# Shaping a nanobody against a Bacteroidota response regulatory domain

The surface this nanobody covers is mostly helical, with exposed isoleucine, leucine and valine side chains, acidic residues at its edges, and a neighbouring loop that carries a phenylalanine. It belongs to the target, a response regulatory domain-containing protein from Bacteroidota.

Target sequence: MNKKILVLEKNRDILELINIVLTDEGYHVDLLSSEKEIFEHIRNFQPDAILLDVISPTEEGTALCKTIKAAEDFSHIPVIVLSTHPKPEIVKEICADEVVAKPFDISFLLSTIAHQLISA

Starting nanobody sequence: EVQLLESGGGEVQPGGSLRLSCAASGFTVSTSLMSWYRQAPGKQREWVSTIGRSGLTYYAESVKGRFTISRDNAKNTLYLQMSSLRAEDTAVYYCAKLRDYLGSGPIEDLFYWGQGTLVTVKP

All structures and binding effects here are computed, and none is an experimental measurement. Residues are numbered sequentially along each chain, not by an antibody scheme. Each step makes one or more replacements in the parent, the best design so far, and is judged against it.

## 1. G52H + G105S

Binder G52, in CDR2, grazes target D24, while binder G105, in CDR3, lies at the fringe of target N11 and I14. What happens when both gain side chains?

Prediction: The pair is expected to hurt badly, and the parent stays. No reliable complex emerges. Histidine may be too large for the space beside the helix, but the two effects cannot be separated.

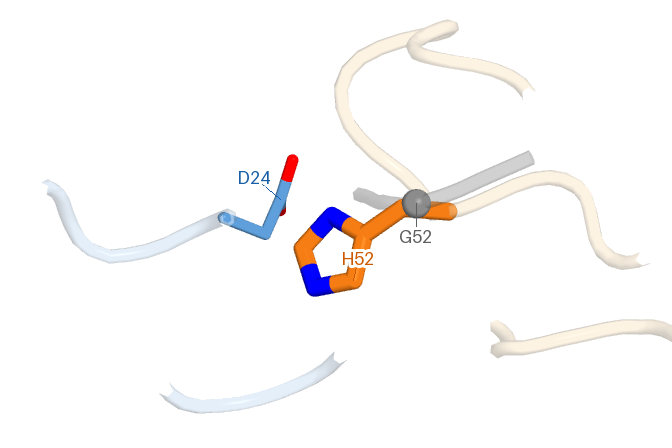
G52H beside target D24, with the old residue in gray, the new side chain in orange and the target in blue. These views use one predicted model apiece and draw its polar contacts as dashes; only those that persist from model to model count as bonds in the text.

## 2. Y58K

Binder Y58, in CDR2, rests against target I20 and T23 and hydrogen-bonds to D24. How does lysine compare?

Prediction: The replacement is predicted to be neutral and is not kept. Lysine loses the hydrogen bond but still contacts target I20 and T23, which binder L33 and L56, respectively, now also meet. Its long carbon chain may partly stand in for the ring.

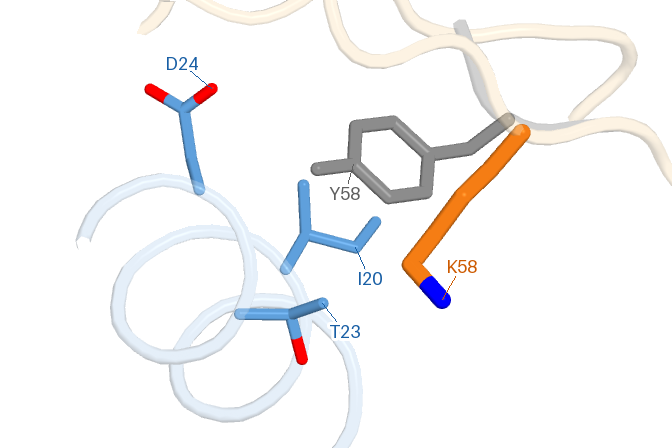
Y58K with target I20, T23 and D24.

## 3. L102R

Binder L102, in CDR3, sits among target L17, F104 and I106, and its backbone hydrogen-bonds to that of F104. What does arginine do here?

Prediction: It underperforms in silico and is dropped. Arginine only brushes target P103, and the hydrogen bonds from binder D100 to target I106 and binder S104 to target K102 also disappear. A charge probably suits this hydrophobic site poorly, displacing the loop.

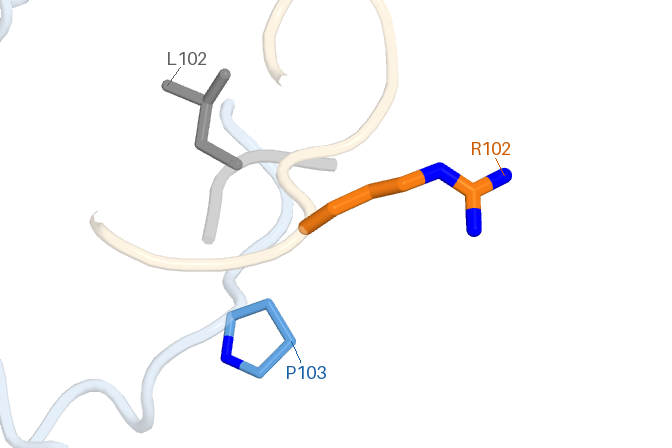
L102R near target P103, with the old binder laid onto the new pose.

## 4. G52R

Binder G52 makes only glancing contact with target D24. How does a positively charged arginine fare beside that acid?

Prediction: It is predicted to be severely damaging, so the parent stands. The binder cannot be placed with confidence. Opposite charges can pair only if the side chains fit, and room appears to be lacking.

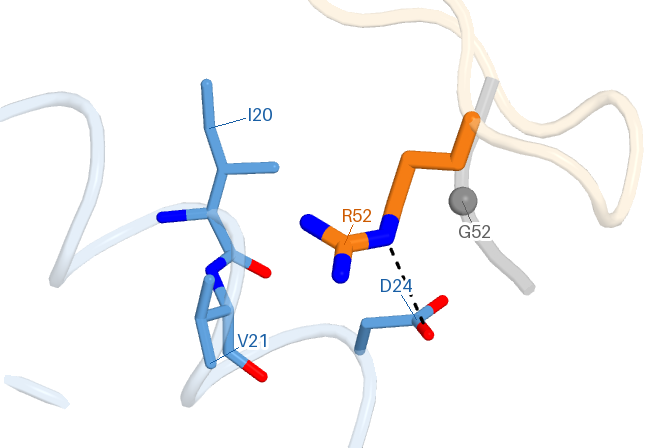
G52R with target I20, V21 and D24.

## 5. Y101E

Binder Y101, in CDR3, lies against target D105. What follows from exchanging its ring for an acid?

Prediction: Glutamate is predicted to be tolerated, with no gain to carry forward. It contacts target F104 instead, and binder R53 forms a salt bridge with target E25. The tyrosine ring seems dispensable.

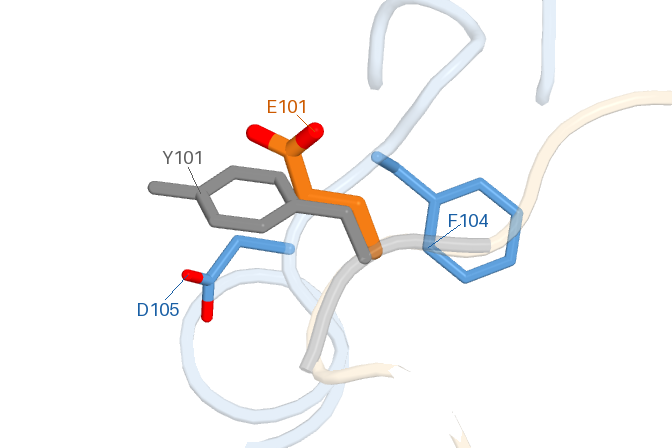
Y101E with target F104 and D105.

## 6. G52R + I107Y

Binder G52 skims target D24, and binder I107, in CDR3, leans on target D13. What if arginine at the first site comes with tyrosine at the second?

Prediction: The pair underperforms greatly in silico and is discarded. There is no trustworthy pose to inspect. G52R behaves this way alone, so little can be learned about I107Y.

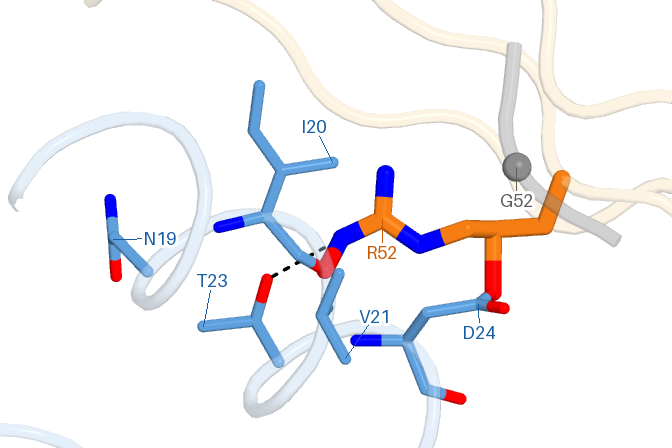
G52R with target N19, I20, V21, T23 and D24.

## 7. Y101W + L102E

Binder Y101 touches target D105, while binder L102 occupies the patch formed by target L17, F104 and I106. How do a larger ring and an acid fare side by side?

Prediction: They are predicted to be deleterious, and the parent remains. Tryptophan takes over the patch and the backbone bond to target F104, also reaching I14 and I18. Glutamate is left with little contact, and binder D100 loses its backbone bond to target I106. The loop seems to slip by one residue, keeping the charge out of the patch.

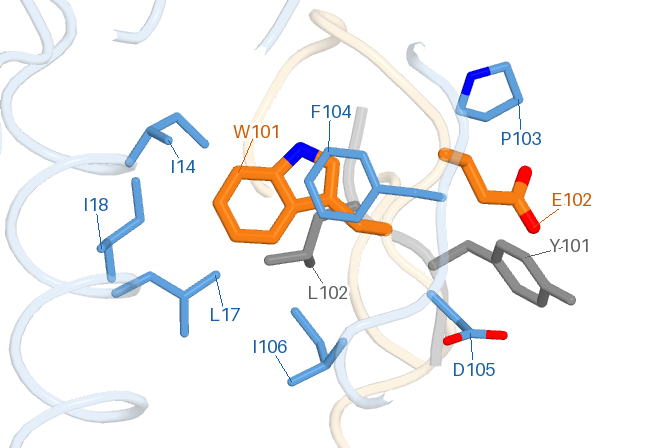
Y101W + L102E with target I14, L17, I18, P103, F104, D105 and I106.

## 8. S54E

Binder S54, in CDR2, hydrogen-bonds to target D24 through both backbone and side chain. What is the effect of glutamate?

Prediction: It is expected to hurt and is not retained. Both bonds vanish, although binder R53 gains a salt bridge to target E25. The likely cause is that a small hydrogen-bond donor has become a longer acid that repels the aspartate.

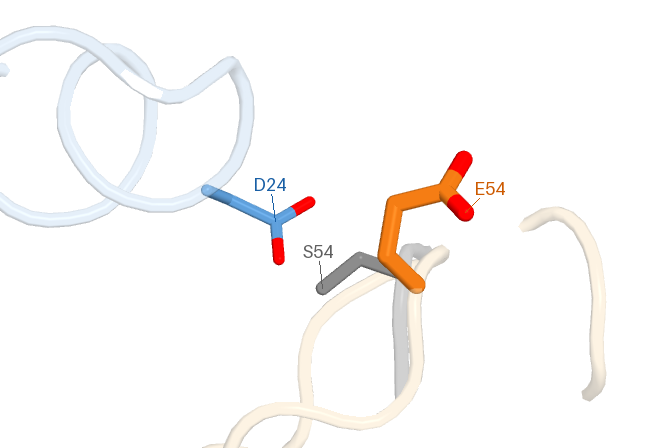
S54E beside target D24.

## 9. G52A

Binder G52 sits just within reach of target D24. What does adding a single methyl group do?

Prediction: Alanine is predicted to be neutral, leaving the parent in place. It settles against target D24, but binder W47 loses contact with target I20, and binder Y58 loses target T23 and its bond to D24. Set beside the arginine and histidine variants, this suggests room for only a very small residue.

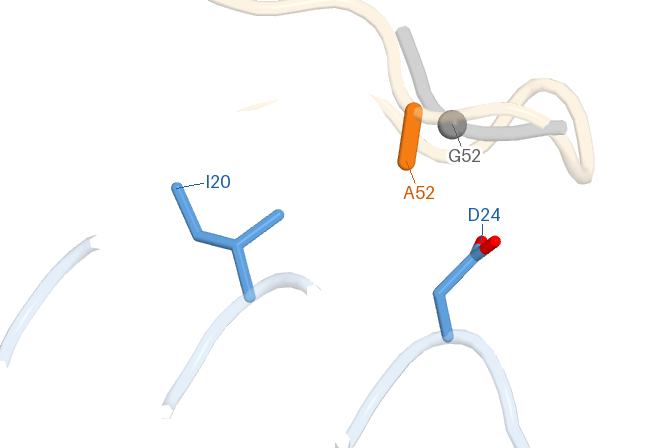
G52A with target I20 and D24.

## 10. L33Y

Binder L33, in CDR1, makes faint contact with target I20 and V21. How does tyrosine behave there?

Prediction: It is predicted to be beneficial, and this variant becomes the parent. Tyrosine lies against target V21 and D24. Its longer side chain probably fills space that leucine leaves open, with a hydroxyl suited to the acidic end of the helix.

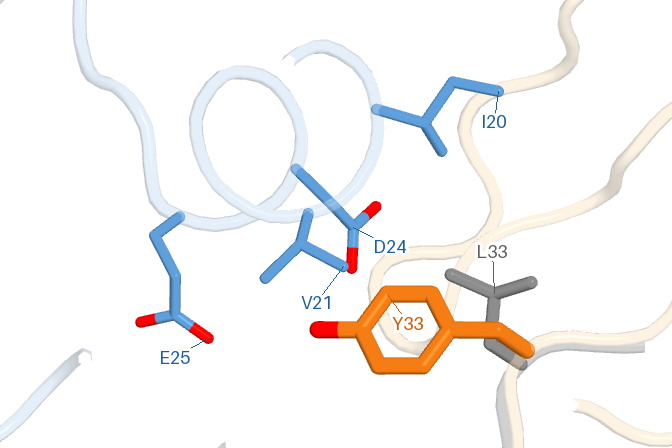
L33Y with target I20, V21, D24 and E25.

## 11. Y58W + D100H

In this parent, binder Y58 contacts target I20 and T23, and binder D100, in CDR3, pairs its backbone with that of target I106. What comes of tryptophan and histidine together?

Prediction: The pair outperforms the parent in silico, and both replacements are carried forward. Tryptophan spans target I20, T23 and D24, while histidine keeps the backbone bond. Binder Y33, L56 and L102 gain contact with target I20, T23 and L17, respectively, as binder W47 leaves target I20. A broader ring could help, as could removing an acid near target D105, but neither is tested alone.

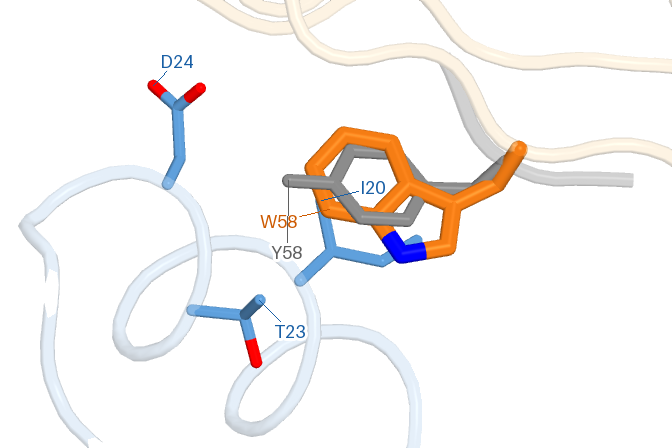
Y58W with target I20, T23 and D24.

## 12. L110Y

Binder L110, in CDR3, now only skirts target I14 and L17. What does tyrosine change?

Prediction: It is predicted to be advantageous and joins the parent. The ring rests against target I14, so its greater reach plausibly turns a loose contact into a closer one.

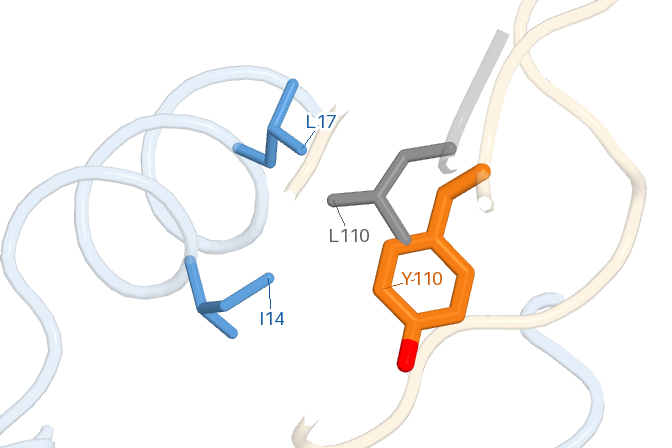
L110Y with target I14 and L17.

## 13. L102Y

Binder L102 still nestles among target L17, F104 and I106, with its backbone bond to F104. How does tyrosine fare at this site?

Prediction: It underperforms in silico, so leucine stays. Tyrosine keeps the backbone bond and target F104 and I106, trades L17 for I14, I18 and K102, and hydrogen-bonds to target D53. Elsewhere, contacts form with target E25 and P103, but binder Y33, L56 and S104 lose their links to target I20, T23 and K102, respectively. The larger ring may shift the whole binder, at a cost that its extra contacts do not repay.

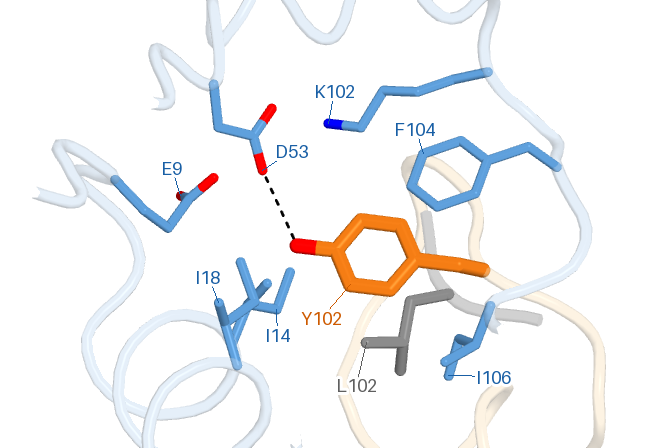
L102Y with target E9, I14, I18, D53, K102, F104 and I106.

## 14. G103R + Y110F

Binder G103, in CDR3, lightly touches target I14, K102 and P103, and binder Y110 rests on target I14. What if the glycine becomes arginine and the tyrosine sheds its hydroxyl?

Prediction: The combination is expected to hurt and is set aside. Phenylalanine contacts target I14 and L17, while arginine hardly meets P103. Binder R53 and Y101 gain contacts, but binder L102 loses target L17 and binder S104 loses its bond to target K102. The loop may need glycine's flexibility, though either replacement could be responsible.

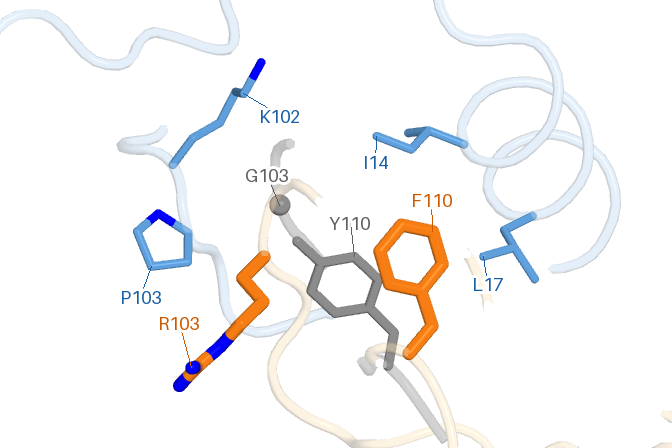
G103R + Y110F with target I14, L17, K102 and P103.

## 15. T50E + W58E

Binder T50 and W58, both in CDR2, press on target I20, and the tryptophan also covers target T23 and D24. How do two glutamates compare?

Prediction: They are predicted to be strongly deleterious, and the parent is unchanged. No dependable pose is found. Placing two acids against a hydrophobic residue and near an aspartate is probably costly, though their individual shares are unknown.

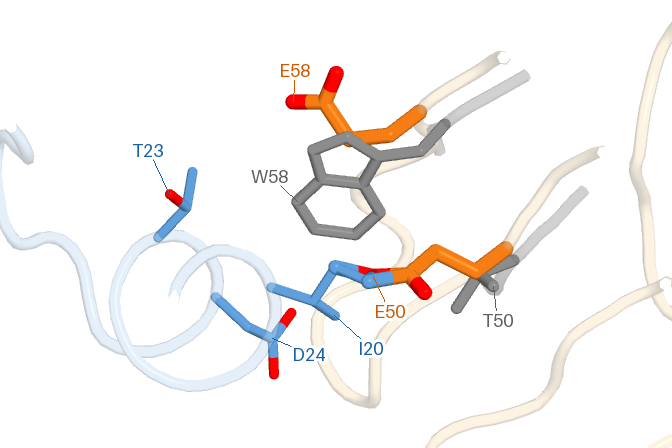
T50E + W58E with target I20, T23 and D24.

## 16. S54N + L98V

Binder S54 hydrogen-bonds to target D24, and binder L98, in CDR3, bridges target L17 and I106. What happens when one stays polar and the other hydrophobic, but both change size?

Prediction: The pair is predicted to be damaging and is not adopted. Asparagine keeps the backbone bond, but its side chain bonds to the backbone of target D24. Valine retains target L17 and loses I106. Binder I107 gains target I14, while binder Y33 loses target I20 and its bond to D24. Either valine's shorter reach or the altered hydrogen bonding could explain the result.

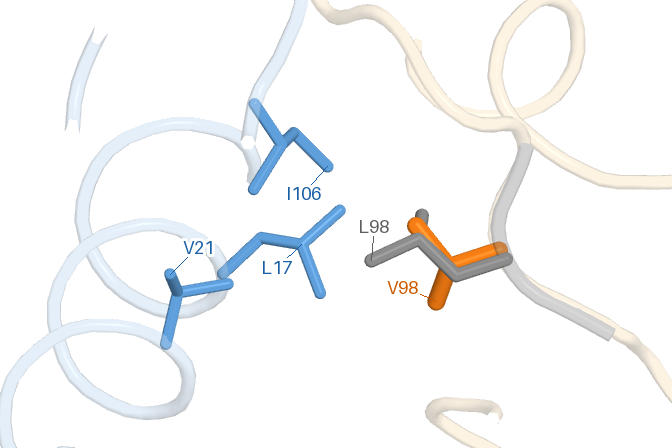
L98V with target L17, V21 and I106.

## 17. H100P + L102E

Binder H100 and L102 form backbone bonds with target I106 and F104, respectively, and the leucine side chain meets both of those residues and target L17. What do proline and glutamate do here?

Prediction: They underperform by a wide margin in silico, and the parent is kept. Both backbone bonds are lost: proline only grazes target D105, and glutamate lies against target P103 and F104. Binder Y33, L56 and S104 also lose contacts, despite new links to target E25. Proline has no backbone NH and restricts loop shape, which may compound the cost of a charge at the hydrophobic patch.

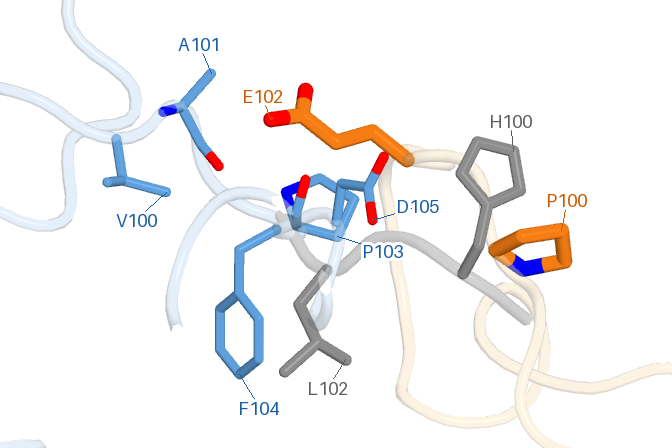
H100P + L102E with target V100, A101, P103, F104 and D105, the old binder laid onto the new pose.

## What this target wants from a binder

The best design is the variant from step 12, carrying L33Y + Y58W + D100H + L110Y. It far outperforms the start in silico, and its interface is predicted with confidence.

Final nanobody sequence: EVQLLESGGGEVQPGGSLRLSCAASGFTVSTSYMSWYRQAPGKQREWVSTIGRSGLTWYAESVKGRFTISRDNAKNTLYLQMSSLRAEDTAVYYCAKLRHYLGSGPIEDYFYWGQGTLVTVKP

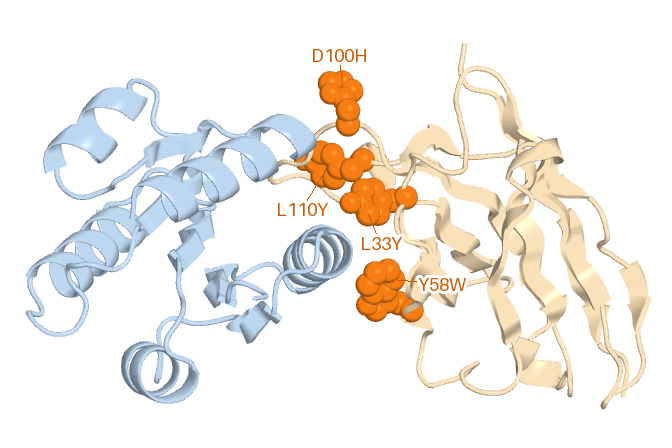
The final complex, with the target in pale blue, the binder in pale orange and the side chains that differ from the start as orange spheres.

Along the helix, the predictions favor aromatic side chains: binder Y33 over target I20, V21 and D24, and binder Y110 on target I14. Binder W58 covers target I20, T23 and D24, although its benefit appears only together with D100H. Around target D24, they favor glycine or alanine at binder position 52 and a small hydrogen-bond donor, serine, at 54.

At the patch formed by target L17, F104 and I106, the predictions prefer leucine at binder position 102 to a charged residue or a larger tyrosine, with the backbone bonds from binder positions 100 and 102 intact. Paired replacements give weaker support for keeping binder T50, L98 and G103, while position 101 tolerates glutamate.

The predictions argue against bulk at binder position 52, acids at 54 or at 50 and 58 together, and proline at 100 combined with an acid at 102. An added contact is not enough by itself: the salt bridge from binder R53 to target E25 is gained only in variants predicted to be neutral or worse. The favored designs cover more of the helix while keeping the hydrogen bonds to target D24, F104 and I106.